Antibody variants against an Agrobacterium KTSC domain-containing protein

The surface covered by this antibody Fv took in the N-terminus of its target, a KTSC domain-containing protein from Agrobacterium, along with neighbouring strands, a short loop and the acidic face of a helix. Every structure and binding outcome described here came from computation rather than experiment.

Target sequence: MKQATWHIGNFAITSYGNGLSYAVVNETDGREFFLQGDDASTWRGQYDAADESSDETALPAFLHQSMSDYATA

Starting antibody: VH: QVQLVQSGAEVKKPGASVKVSCKASGYTFTSTFIHWVRQAPGQGLEWMGYIETNTGEAKYNEKFKGKATMTSDTSASTAYMELSSLRSDDTAVYYCARARGPGSPALYYWGQGTTVTVSS VL: DIVMTQSPSTLSASVGDRVTITCKASQSVDDYLAWYQQKPGKAPKLLISQADSLESGVPSRFSGSGSGTEFTLTISSLQPDDFATYFCQQHYGSGYTFGQGTKLEIK

This is the structural model for those sequences.
Amino acid sequence: MKQATWHIGNFAITSYGNGLSYAVVNETDGREFFLQGDDASTWRGQYDAADESSDETALPAFLHQSMSDYATA
Amino acid sequence: QVQLVQSGAEVKKPGASVKVSCKASGYTFTSTFIHWVRQAPGQGLEWMGYIETNTGEAKYNEKFKGKATMTSDTSASTAYMELSSLRSDDTAVYYCARARGPGSPALYYWGQGTTVTVSS
Amino acid sequence: DIVMTQSPSTLSASVGDRVTITCKASQSVDDYLAWYQQKPGKAPKLLISQADSLESGVPSRFSGSGSGTEFTLTISSLQPDDFATYFCQQHYGSGYTFGQGTKLEIK
């Protein structure tokens, strides 16, 4: 998919170029971040680990942490 | 571990319908797309479409519009594909699959397949 | 829809051989291409995504190359486990079209 958008909780996640880059928006507060290059590649692996963990809260927690780490002030 | 377990084989007569199920486990069902792929006997793979399980929105390969209907039941972590007005050339193995890696359509996880046989 | 054409349709080879399988697109698909292996009675297994990215758990003797309209899957030293049918699939345009397959047989 050249572009795809999906939702996890209040986060809207858009991928470009089959995961070359990502735009993530928290639709509750409007905070957002964009990742590309090596940052997008690293983030993809971390996303997968969280999604496939036995802890069903891991992916939402990962997205909240990602917003804290990457969102612009 | 991620698993996709499909319903058992079906034998149908022409004109009937069939509903194949794909039960997911080992991940958050509503976080992904479920794709459907068919393979007729001795033939190659054909992508039929996908469903976004969170919204229930489906995108179909144009070839299968009107033939296939994709749905999901989030409370059961199960995707479904219904085939209507079955014909003998609908005889195939039907797979459900999902990608790994957010936004990728490359199908990493596959169900075991469901054989649908249509014969008079 | 974008047509994906594989060659050869059948390939006979011996253990230890280096083999290549070609996939040709009717129009550019950039690098939006995947390769799958399928053994009789089993679901396909993803080998390579985005033309050249080897999937986790896939032996390093497999490699992919190409972009645009022409792609290759290479097995550097064929093992007995590698006799299977191989498919390419484009993820660039509508239809997410598979190639017709290449059956790799023991010589």

Residues are numbered sequentially along each chain, not by an antibody convention.

Step 1 applied light-chain Y92E/Y96F to the starting design. Y92 had hydrogen-bonded to target K2 and rested against it, while Y96 lay against target M1. With the pair applied, predicted binding was enhanced, and this variant became the running best. E92 formed a salt bridge with K2, and F96 kept the contact with M1. Either the charge pairing or a less polar ring beside methionine could have helped, but this step could not separate them.

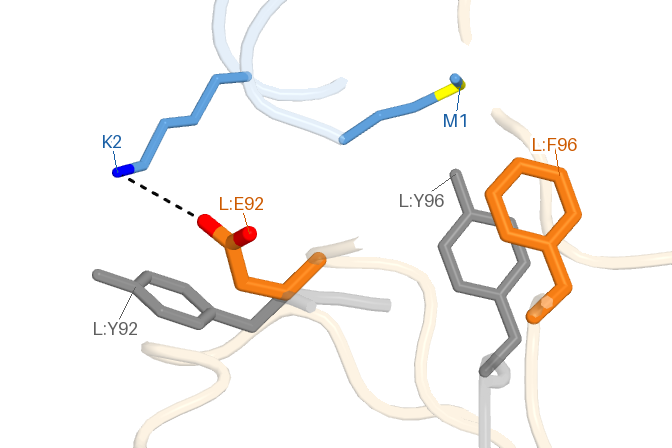
Light-chain Y92E/Y96F beside target M1 and K2, with old side chains gray, new ones orange and target residues blue. In every panel, a dashed line is a polar contact in that particular model; the text goes by what most predictions agree on, which may be fewer bonds.

Step 2 made heavy-chain T53P in CDR-H2, where threonine had no lasting contact with the target. The mutation was a large predicted gain for binding and was carried forward. Proline made no lasting contact either, but heavy-chain S31 gained backbone hydrogen bonds with target W6 and Y47 and settled against Y47. Proline restricts the backbone, so it may have held the neighbouring loops in a shape that fitted the target.

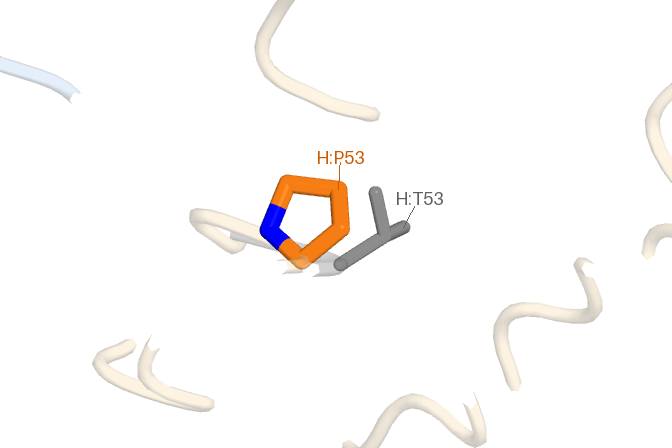
Heavy-chain T53P, with no target residue near enough to be drawn.

Step 3 tried heavy-chain P105F in CDR-H3, where proline touched target M1 and N18. Judged against the running best, it conferred diminished predicted binding and was dropped. Phenylalanine touched target M1 and A4 but left N18, and heavy-chain S31 lost its newly gained contacts. The larger ring probably shifted how the antibody sat.

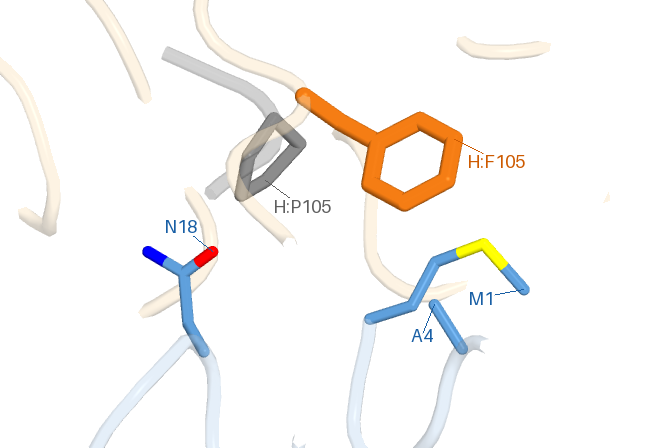
Heavy-chain P105F with target M1, A4 and N18.

Step 4 made heavy-chain E52L. This glutamate lay against target W6 and hydrogen-bonded to both the side chain and backbone of target H7. With E52L applied, predicted binding was greatly reduced, so glutamate stayed. Leucine still touched W6, but its hydrocarbon side chain could not bond to H7, which likely explained much of the loss.

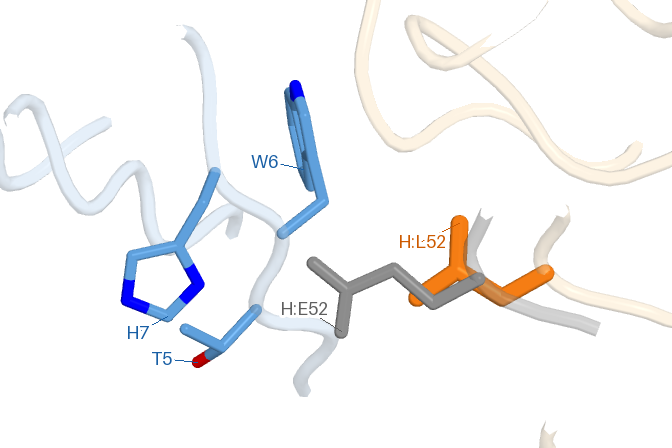
Heavy-chain E52L with target T5, W6 and H7.

Step 5 combined heavy-chain Y27N/S31R in CDR-H1. Y27 rested on target D51, while S31 hydrogen-bonded with target W6, Y47 and D51. The pair was a large predicted loss for binding and was discarded. The variant could not be placed reliably on the target, leaving its contacts unknown. Arginine may have been too bulky for the serine's site, though removing the tyrosine could also have mattered.

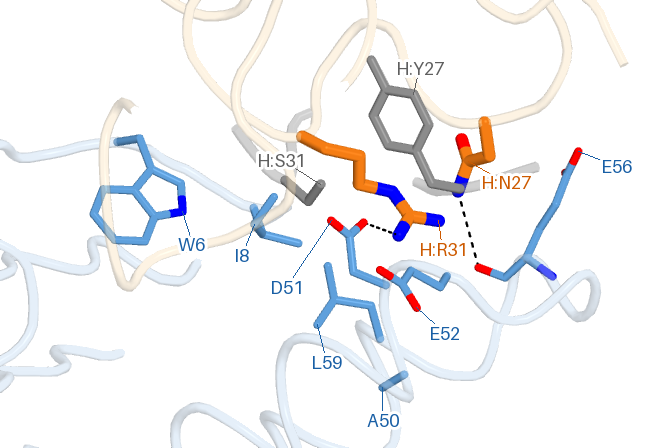
Heavy-chain Y27N/S31R with target residues including W6, I8, D51 and L59.

Step 6 introduced heavy-chain G101N in CDR-H3, where the glycine backbone hydrogen-bonded to target D48. Judged against the running best, it conferred much weaker modelled binding and was set aside. Asparagine bonded to D48 and touched target R44, but heavy-chain S31 lost its backbone bonds with target W6 and Y47. Making room for a side chain here may have displaced CDR-H1.

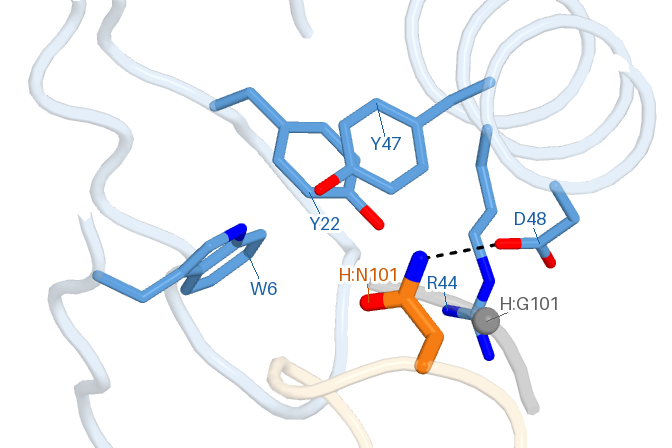
Heavy-chain G101N with target W6, Y22, R44, Y47 and D48.

Step 7 made heavy-chain T30S, at a residue that only grazed target W6, H7 and I8. With T30S applied, predicted binding was roughly maintained, and the running best kept threonine. Serine brushed the same residues, suggesting that the threonine's methyl group contributed little.

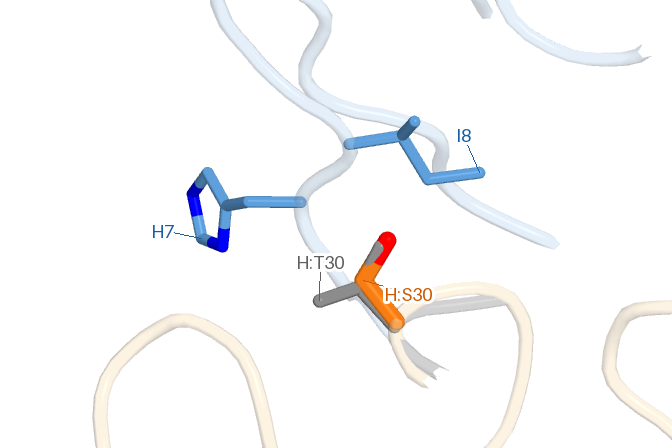
Heavy-chain T30S with target H7 and I8.

Step 8 tested heavy-chain Y27H/S31L, replacing the tyrosine on target D51 and the serine bonded to target W6, Y47 and D51. The pair was a severe loss for computed binding and was not kept. No dependable bound arrangement emerged. Like arginine, leucine is larger than serine and lacks its hydroxyl, but position 27 changed both times, so neither site could take the blame alone.

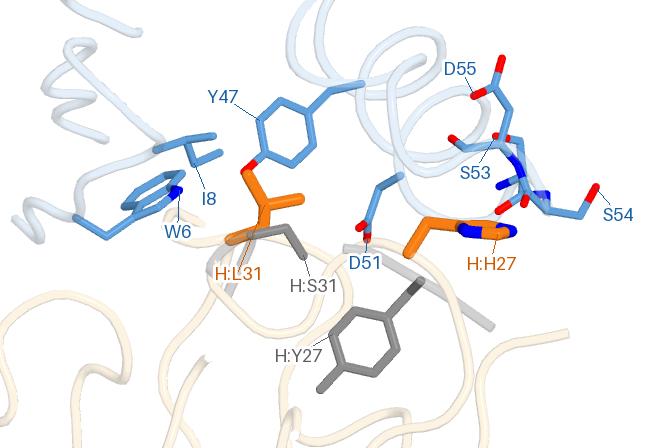
Heavy-chain Y27H/S31L laid onto the earlier design's pose, with target residues including W6, Y47 and D51.

Step 9 paired heavy-chain T32A/G101Y. T32 lightly brushed target W6, and G101 bonded through its backbone to target D48. Judged against the running best, the pair conferred sharply diminished predicted binding and was dropped. Alanine made no persistent contact, while tyrosine leaned on target R44 without the D48 bond. Heavy-chain S31 again lost its backbone bonds. The resemblance to G101N pointed toward crowding at position 101, although T32A may have contributed.

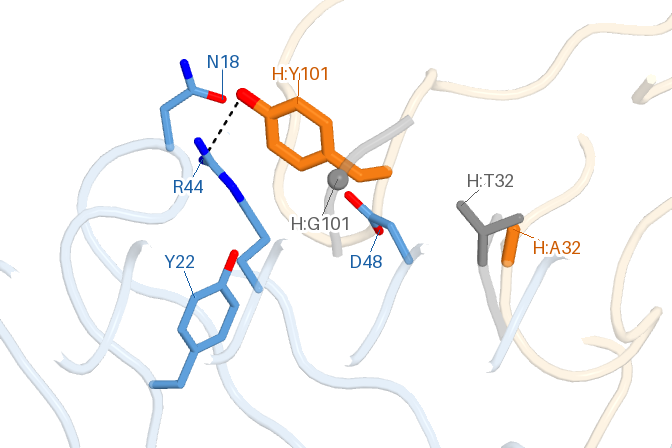
Heavy-chain T32A/G101Y with target N18, Y22, R44 and D48.

Step 10 made light-chain Q50N in CDR-L2, where glutamine hydrogen-bonded to target N18. With Q50N applied, expected binding was reduced, and glutamine was retained. Asparagine kept the bond, but heavy-chain S31 no longer packed against target Y47 and D51. Perhaps the shorter side chain reached N18 only by tilting the antibody.

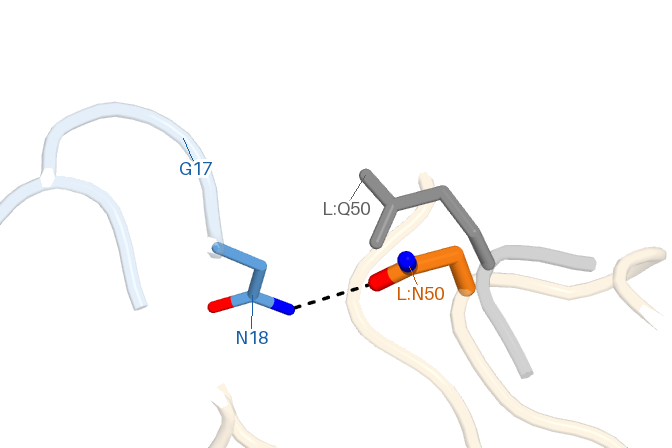
Light-chain Q50N with target G17 and N18.

Step 11 tried heavy-chain G101I, at the glycine bonded to target D48. It was a large predicted loss for binding and was discarded. Isoleucine only skimmed target N18, Y22 and R44. The D48 bond disappeared, as did the salt bridge from heavy-chain R100 to target E52. Polar, aromatic and branched replacements had now all fared badly, suggesting that this loop needed glycine's small size or backbone freedom.

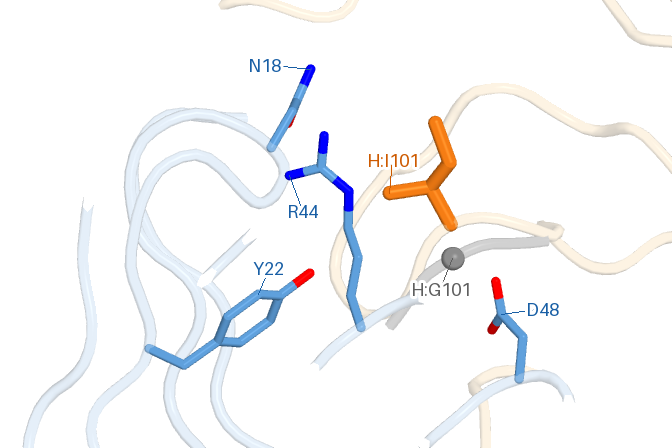
Heavy-chain G101I with target N18, Y22, R44 and D48.

Step 12 combined heavy-chain Y50F/P102T. Y50 touched target M1, while P102 nestled among target W6, Y22, R44 and Y47 and made a backbone hydrogen bond to Y22. Judged against the running best, the pair conferred far poorer predicted binding and was set aside. The modelled complex was too uncertain to read contacts from. Removing proline from its largely aromatic cradle seemed the likelier cause, but neither mutation was tested alone.

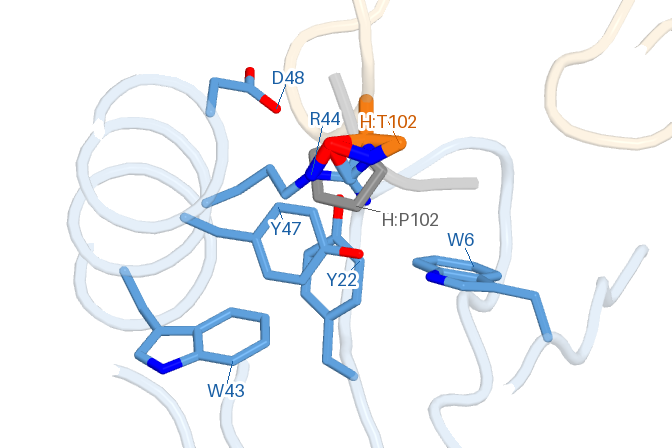
Heavy-chain P102T with target W6, Y22, W43, R44, Y47 and D48.

Step 13 made light-chain E92Y, returning the starting residue to a site where glutamate touched target K2 and formed a salt bridge with it. With E92Y applied, predicted binding was enhanced, and the variant became the running best. Tyrosine lay against K2 without the salt bridge, while light-chain Y32 gained packing with target M1, and light-chain Q50 with target N18. An exposed salt bridge competes with water, so a ring along the lysine may have been worth more. This hinted that Y96F had driven the gain in step 1, although T53P had since changed the background.

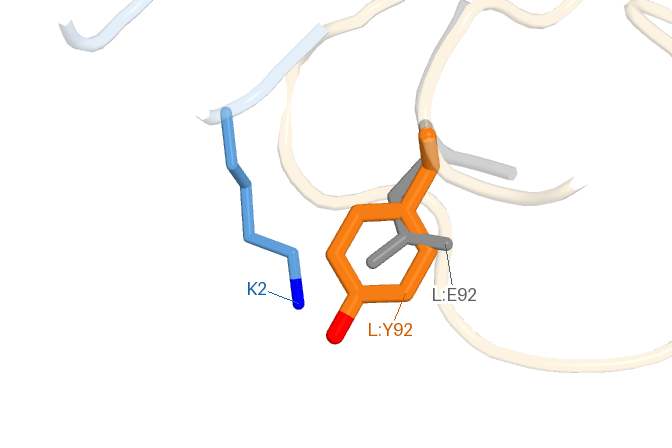
Light-chain E92Y with target K2.

Step 14 tested heavy-chain N54S, where asparagine touched target H7 and hydrogen-bonded to its backbone. The mutation was a predicted loss for binding and was not kept. Serine made the same contacts, so they did not explain the result.

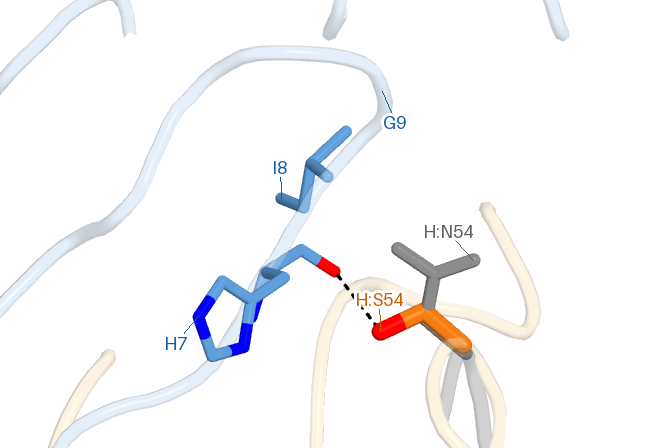
Heavy-chain N54S with target H7, I8 and G9.

Step 15 made light-chain H91Y in CDR-L3, where histidine shared a backbone-to-backbone hydrogen bond with target M1. Judged against the running best, it conferred greatly diminished predicted binding and was dropped. Tyrosine kept that bond and pressed on target N18, while packing was lost between light-chain Q50 and N18 and between heavy-chain S31 and target D51. The larger ring may have crowded its neighbours.

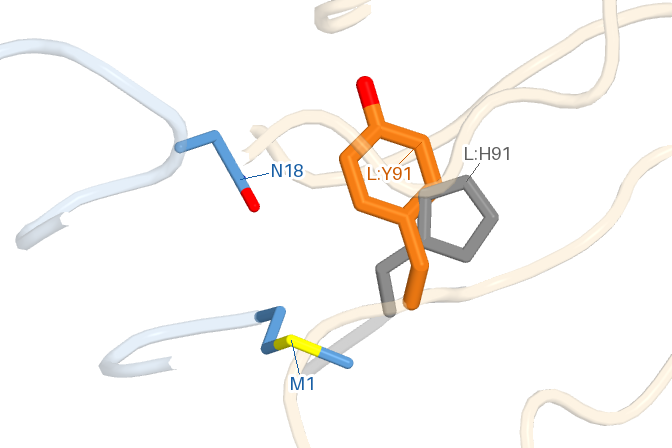
Light-chain H91Y with target M1 and N18.

The best design overall was that of step 13, with predicted binding far better than the start's. It differed from the start only by heavy-chain T53P and light-chain Y96F.

Final antibody: VH: QVQLVQSGAEVKKPGASVKVSCKASGYTFTSTFIHWVRQAPGQGLEWMGYIEPNTGEAKYNEKFKGKATMTSDTSASTAYMELSSLRSDDTAVYYCARARGPGSPALYYWGQGTTVTVSS VL: DIVMTQSPSTLSASVGDRVTITCKASQSVDDYLAWYQQKPGKAPKLLISQADSLESGVPSRFSGSGSGTEFTLTISSLQPDDFATYFCQQHYGSGFTFGQGTKLEIK

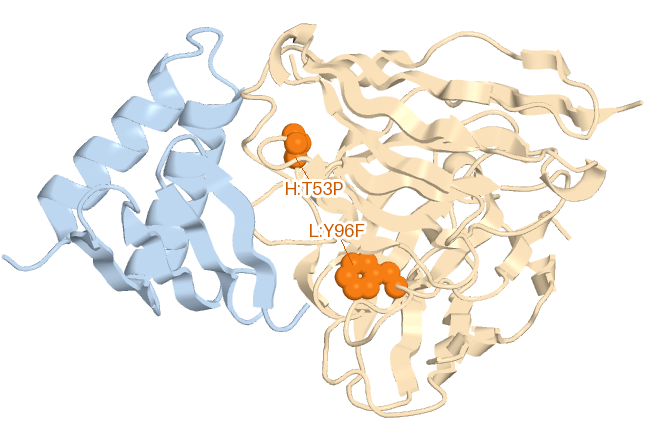
The final complex, with the target pale blue, the antibody pale orange and side chains that differ from the start as orange spheres.

The predictions favored a binder with compact residues at its centre: heavy-chain G101 beside target D48, P102 among the target's aromatic rings, and S31 reaching target W6, Y47 and D51, apparently supported by proline at heavy-chain 53. Around these, they favored heavy-chain E52 and N54 as polar partners for target H7, and light-chain Q50 for target N18. Aromatic light-chain Y92 and F96 suited target K2 and M1. Heavy-chain R98 and R100 paired with target D51 and E52, though neither arginine was varied. The changes to avoid, by these predictions, were added bulk at heavy-chain 101 or 105 or light-chain 91, leucine at heavy-chain 52, shorter side chains at heavy-chain 54 or light-chain 50, and replacing heavy-chain Y27 and S31, or Y50 and P102, together.